Designing a minibinder against the ITIH2 VWFA domain

The target is the VWFA domain of human inter-alpha-trypsin inhibitor heavy chain H2.

Target sequence: PKNILFVIDVSGSMWGVKMKQTVEAMKTILDDLRAEDHFSVIDFNQNIRTWRNDLISATKTQVADAKRYIEKIQPSGGTNINEALLRAIFILNEANNLGLLDPNSVSLIILVSDGDPTVGELKLSKIQKNVKENIQDNISLFSLGMGFDVDYDFLKRLSNE

Starting binder: MRIDIPVNARSIGDYYRPIFDLLVEAAPEGIELPDGLEVVVRDRRGNEVVFTFDAELRTLTVTPRFRRR

In silico complex, binder last:
Amino acid sequence: PKNILFVIDVSGSMWGVKMKQTVEAMKTILDDLRAEDHFSVIDFNQNIRTWRNDLISATKTQVADAKRYIEKIQPSGGTNINEALLRAIFILNEANNLGLLDPNSVSLIILVSDGDPTVGELKLSKIQKNVKENIQDNISLFSLGMGFDVDYDFLKRLSNE
Amino acid sequence: MRIDIPVNARSIGDYYRPIFDLLVEAAPEGIELPDGLEVVVRDRRGNEVVFTFDAELRTLTVTPRFRRR
């Protein structure tokens, strides 16, 4: 089983193709989760928003609800990576401290972003320090880039099949 | 290092699925994937997404690049 915090960049630079690709990828990944898995979703620009403030079992109903949340996102604004990551860490730390995480499970934060921070803490070294100081040993952080080079016709063909 | 993964892609998400699976497998070990790893996810139609893995202190950044053979 796995515990995943998805942290999705919804800044203005994500407008258009990038956000469409992100939404499609997220829906596919969420469909692979099972009820034994737990997750939540954070979306961020200069403001940090959460679908749910705790980890939620990935039942079909909850996955559908999370997909509806993600589909309603309108990209705008800046990019506050530092605060988004600290919020994700807080949610997972709380679950860990309360003994809610299966000892056989893996816990990860997946940051989905297309660029550098523009709001809040801008120095990568400082962001890394803040993460290191707050993240518990059993939680892994991965960053998945969304710099897409795919043209629109390619995406239309995939979605029509 | 390079890994080739075939997929039956019906949406853009199908190219990301193997990457997600790989990250889940790597999580218990921390970040043990080689720096500079390329994972090429290819469908039968010749479409490819190349994922380049850049490892830096506790952070693994995965960058996609789409291409057509």

Every structure and binding outcome here is a computational estimate, and none has been measured.

Q: Is the variant that changes the binder's leucine 60 to asparagine worth pursuing for binding?

A: No, it is predicted to bind worse. Leu60 sits in the binder's fourth strand and pairs backbone to backbone with target Ser143. Asparagine keeps that bond and lies against target Phe142, where a polar amide is probably poorly compensated for the water it gives up. The starting design remains the parent, the best design so far.

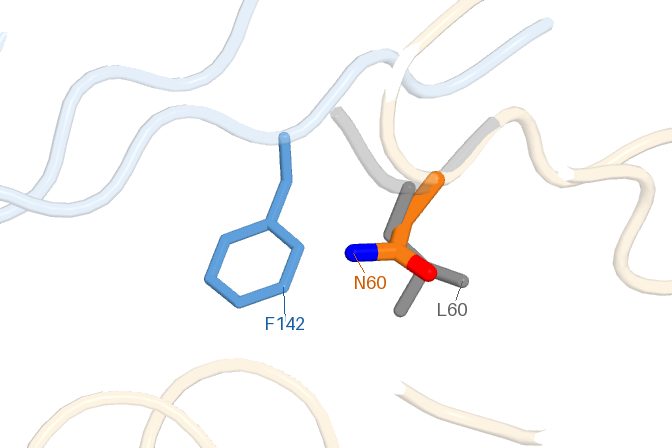
Leucine 60 to asparagine beside target Phe142, with the old side chain gray, the new one orange and the target blue. Each close-up shows one of several predicted models, with close polar atoms joined by dashes; the description keeps to bonds found in a majority of the models.

Q: A quick check on isoleucine 12 to valine, proline 28 to arginine and phenylalanine 66 to leucine together: gain, loss, or wash?

A: A predicted gain. In the binder's first helix, Val12 keeps target Gln21 and trades Glu24 and Leu155 for Phe148, while Arg28 rests on target Val106 as proline does. On the fourth strand, Leu66 keeps target Phe154 and adds Val150. This variant alone cannot apportion the credit, and all three replacements enter the parent.

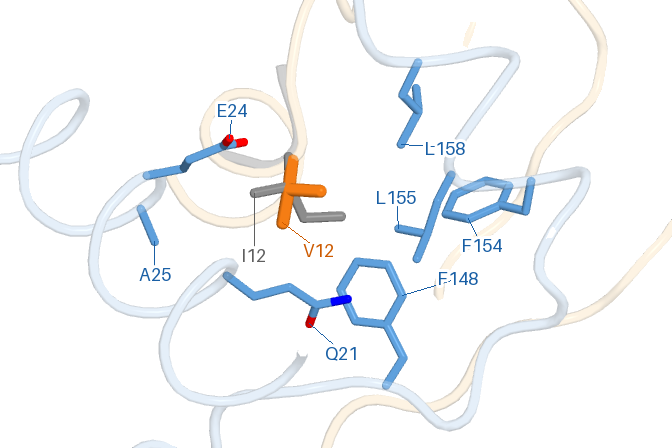
Isoleucine 12 to valine among target Gln21, Glu24, Phe148 and Leu155.

Q: True or false: a variant with phenylalanine 20 to leucine, leucine 37 to arginine and arginine 58 to glycine binds about as well as the parent?

A: True, as modelled. In the helix, Leu20 keeps target Ile29 and reaches Ile110 but gives up Lys2, Ile4 and Phe6. Position 37, in the second strand, has no lasting contact either way. Gly58 removes a loop charge near target Lys132. The binder shifts, and losses may offset gains. The parent stays.

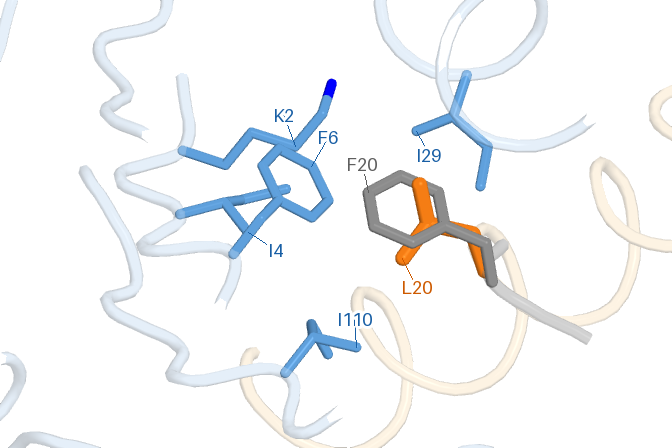
Phenylalanine 20 to leucine near target Ile4, Phe6, Ile29 and Ile110.

Q: Is binding worse or better with tyrosine 16 to isoleucine, leucine 23 to phenylalanine and leucine 66 to tyrosine?

A: Neither; predicted binding is about unchanged. Ile16, in the helix, retains target Ala25 and Leu144 but loses Met146, Phe148 and the hydrogen bond to the Gly147 backbone. Binder Phe23 adds target Ser143 to Phe142, while Tyr66 leaves target Val150 and only grazes Asp151 and Phe154. The binder settles differently, perhaps compensating, and nothing is carried forward.

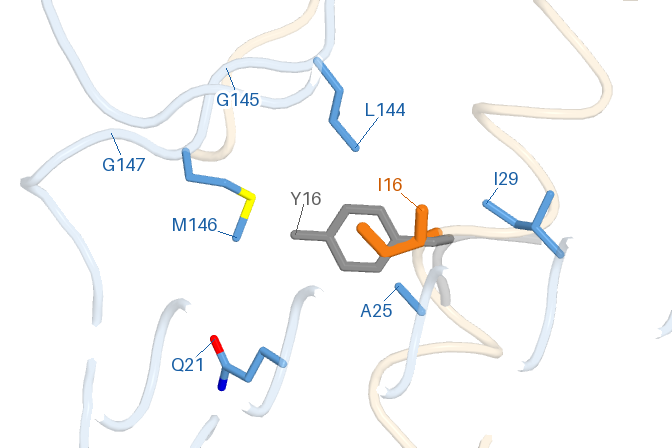
Tyrosine 16 to isoleucine near target Ala25, Leu144, Met146 and Gly147.

Q: After asparagine 47 to glutamate, how well does this binder bind?

A: Probably about as well as before, the prediction says. Asn47, in the third strand, touches target Phe154 and hydrogen-bonds to Arg157. Glutamate could in principle pair with that arginine, yet it holds no contact as the binder moves and finds others. The parent keeps asparagine.

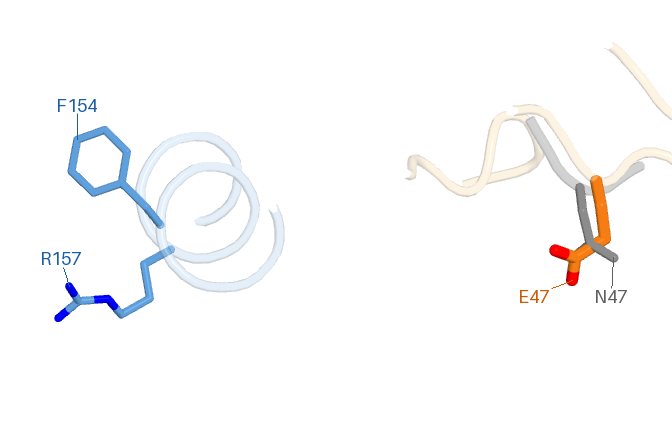
Asparagine 47 to glutamate near target Phe154 and Arg157.

Q: Is valine 12 to tyrosine worth pursuing?

A: No, its computed binding is slightly worse. Tyr12 hydrogen-bonds to target Gln21 and exchanges Phe148 for Val150 and Leu155, while binder Tyr16 loses its hold on target Leu144, Gly147 and Phe148. The large ring may crowd its helical neighbor. Valine stays.

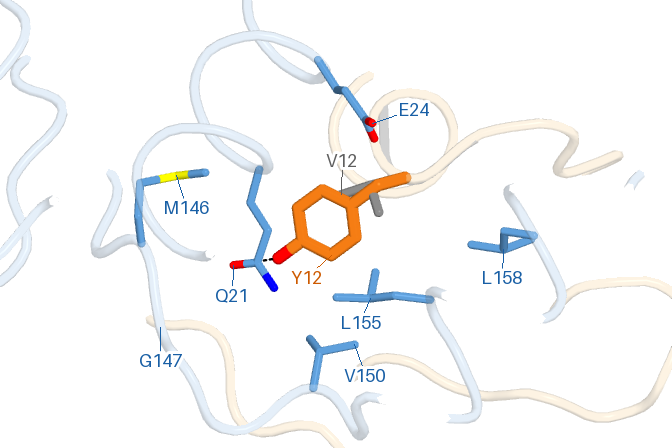
Valine 12 to tyrosine near target Gln21, Val150 and Leu155.

Q: Gain, loss, or wash for tyrosine 16 to serine, isoleucine 19 to phenylalanine and threonine 59 to methionine?

A: A large predicted loss. In the parent, Tyr16 nestles among target Ala25, Leu144, Met146 and Phe148, while Ile19 and Thr59 merely brush target Leu144 and Leu141, respectively. The variant cannot be placed reliably, so there are no new contacts to read. Serine may remove hydrophobic bulk that isoleucine preserves, but either of the other replacements could be responsible. All are dropped.

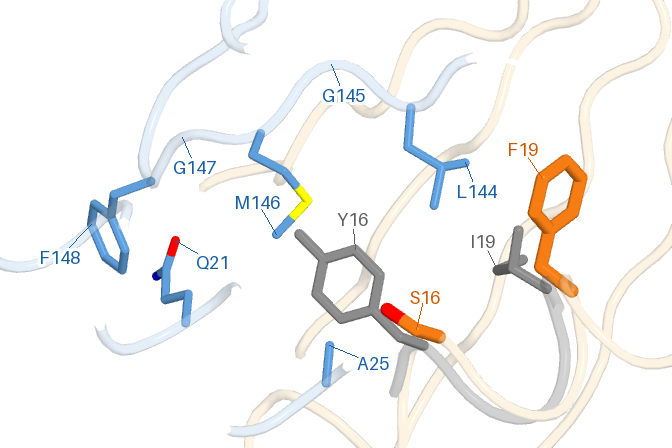
Tyrosine 16 to serine and isoleucine 19 to phenylalanine near target Ala25, Leu144, Met146 and Phe148.

Q: Suppose we claim that the valine 62 to asparagine variant and the parent bind about equally. True or false?

A: False; the variant is expected to bind worse. Val62, in the fourth strand, pairs with the backbone of target Ser143 and Gly145 and leans on Leu144. Asparagine keeps only a hydrogen bond to Gly145, and the binder shifts. Valine's greasy, branched side chain probably supports both strand shape and packing, and the parent retains it.

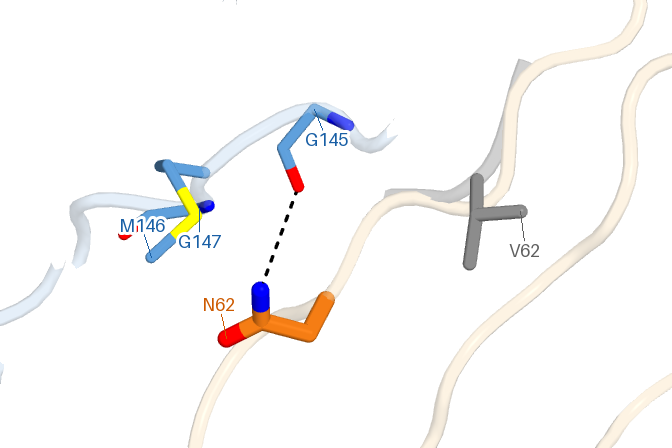
Valine 62 to asparagine near target Gly145, Met146 and Gly147, with the old binder overlaid on the new pose.

Q: Does arginine 10 to valine make binding worse or better?

A: Neither, by prediction. This binder loop position exchanges a glancing touch on target Leu158 for contact with Glu161, suggesting a peripheral site with little preference between the two side chains. The parent is unchanged.

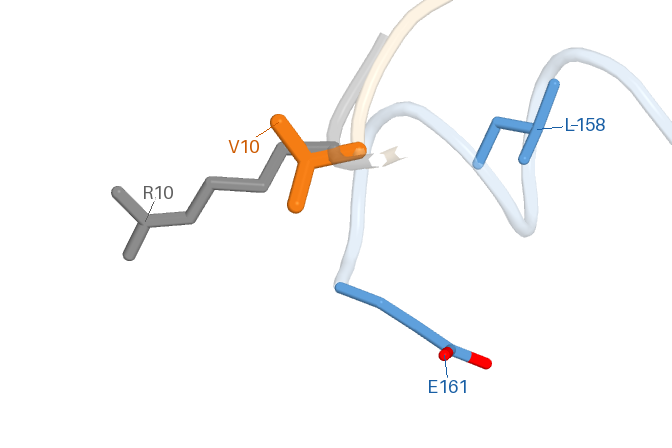
Arginine 10 to valine near target Leu158 and Glu161.

Q: How well does the binder bind after valine 12 to methionine, tyrosine 15 to tryptophan and leucine 23 to valine?

A: Probably much as before, going by the model. Along the helix, Met12 keeps target Gln21 and swaps Phe148 for Glu24 and Leu155. Trp15 adds target Leu158 to Phe154, and Val23 still meets target Phe142. Binder Tyr16 loses contacts just as it does beside Tyr12, so those losses alone need not spell a setback. None of these replacements is kept.

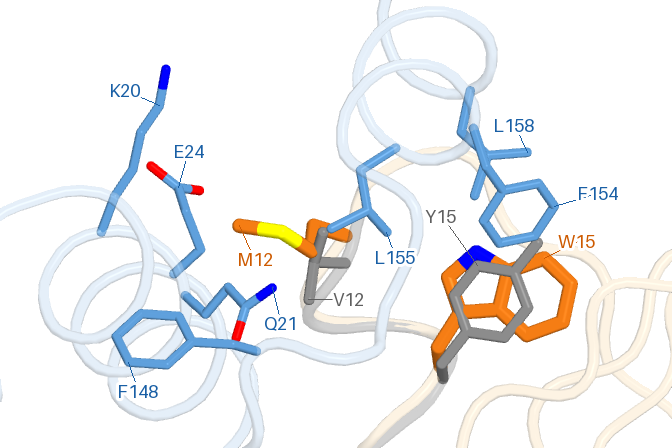
Valine 12 to methionine and tyrosine 15 to tryptophan near target Gln21, Glu24, Phe154 and Leu158.

Q: Is there reason to pursue arginine 68 to asparagine?

A: Not for binding, which is computed to be about the same. Arg68, in the binder's tail, forms salt bridges with target Asp151 and Asp153 but also sits near the positive Arg157. Asparagine engages none of them. Attraction and repulsion may cancel, or water may weaken both. Arginine stays.

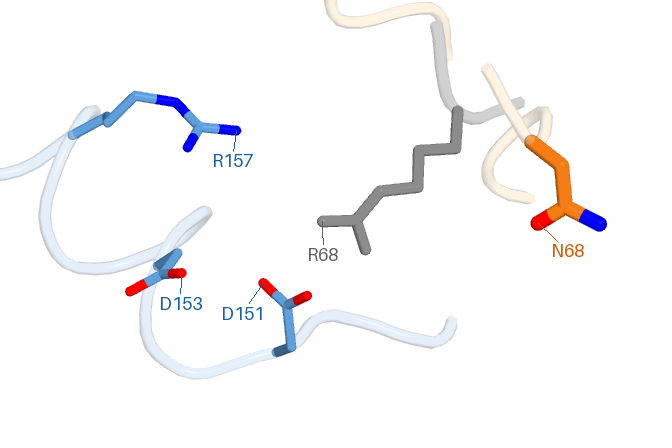
Arginine 68 to asparagine near target Asp151, Asp153 and Arg157.

Q: A quick check on arginine 28 to proline: gain, loss, or wash?

A: A predicted loss. This reversal isolates one of the three replacements adopted earlier and supports keeping Arg28. Both residues touch target Val106, so that contact does not explain the difference. Proline lacks a backbone amide hydrogen and restricts the chain, which may suit this helical position less well.

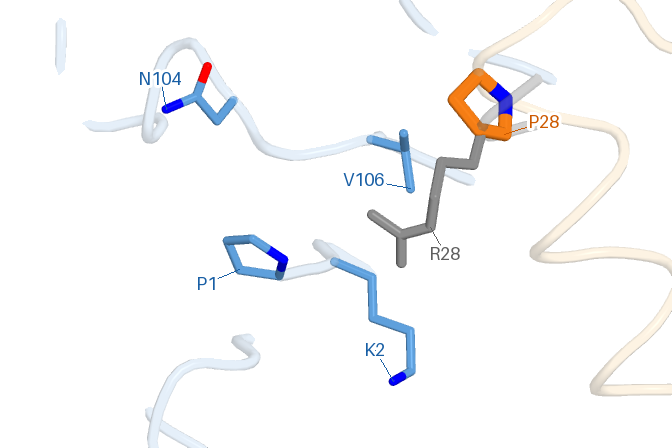
Arginine 28 to proline near target Pro1, Lys2, Asn104 and Val106.

Q: True or false: the arginine 58 to tyrosine variant and the parent bind about equally?

A: False; the variant is predicted to bind better. Arg58 puts a positive loop charge near target Lys132, whereas tyrosine settles against target Ile81, Leu85, Leu124, Ile127 and Gln128. Covering this largely hydrophobic patch probably matters more than removing the charge, since glycine brings no gain here, although it comes with other replacements. Tyr58 joins the parent.

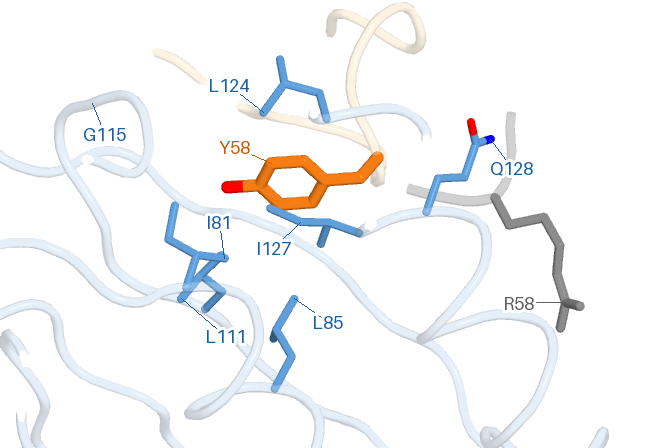
Arginine 58 to tyrosine among target Ile81, Leu85, Leu124, Ile127 and Gln128, with the old binder overlaid on the new pose.

Q: Is binding worse or better with glycine 13 to alanine?

A: Slightly better, as modelled. Gly13 hardly reaches target Glu24, Ala25 and Thr28, while alanine's methyl group sits against all three. It likely fills a small gap and may also steady the binder's helix. Ala13 is kept.

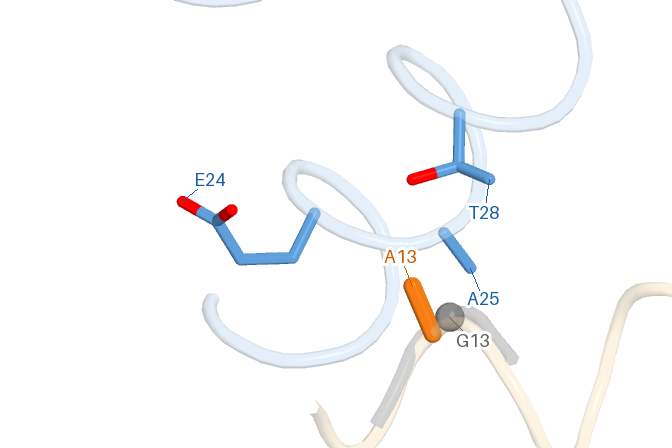
Glycine 13 to alanine beside target Glu24, Ala25 and Thr28.

The best design combines isoleucine 12 to valine, glycine 13 to alanine, proline 28 to arginine, arginine 58 to tyrosine and phenylalanine 66 to leucine. It is predicted to bind far better than the start, with a confidently modelled interface.

Final binder: MRIDIPVNARSVADYYRPIFDLLVEAAREGIELPDGLEVVVRDRRGNEVVFTFDAELYTLTVTPRLRRR

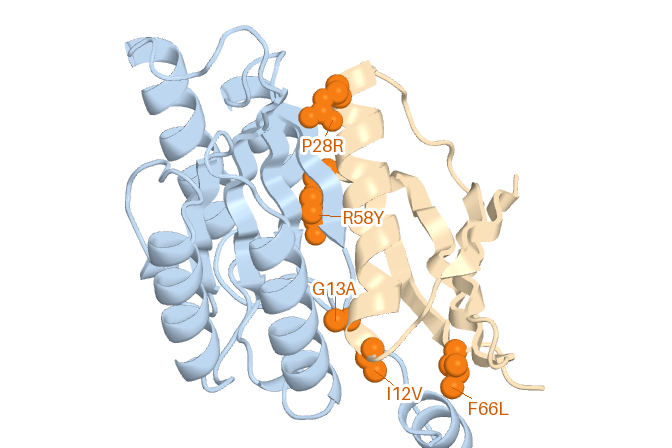
The final complex, with the target pale blue, the binder pale orange and side chains that differ from the start as orange spheres.

The predictions favor a binder that pairs a strand with target Ser143 and Gly145, using hydrophobic side chains at positions 60 and 62 to cover target Phe142 and Leu144. In the preceding loop, they favor tyrosine at 58 against the target's patch around Ile81 and Leu124. Along the binder's helix, they prefer alanine to glycine at 13 and arginine to proline at 28. Tyr16 and Phe20 supply broad packing, though isoleucine and leucine, respectively, are tolerated there alongside other replacements.

The replacements tried at binder positions 10, 47 and 68 make little predicted difference, even when salt bridges disappear. The predictions disfavor asparagine at 60 or 62, proline at 28 and, mildly, tyrosine at 12. Most of all, they disfavor serine at 16 combined with phenylalanine at 19 and methionine at 59.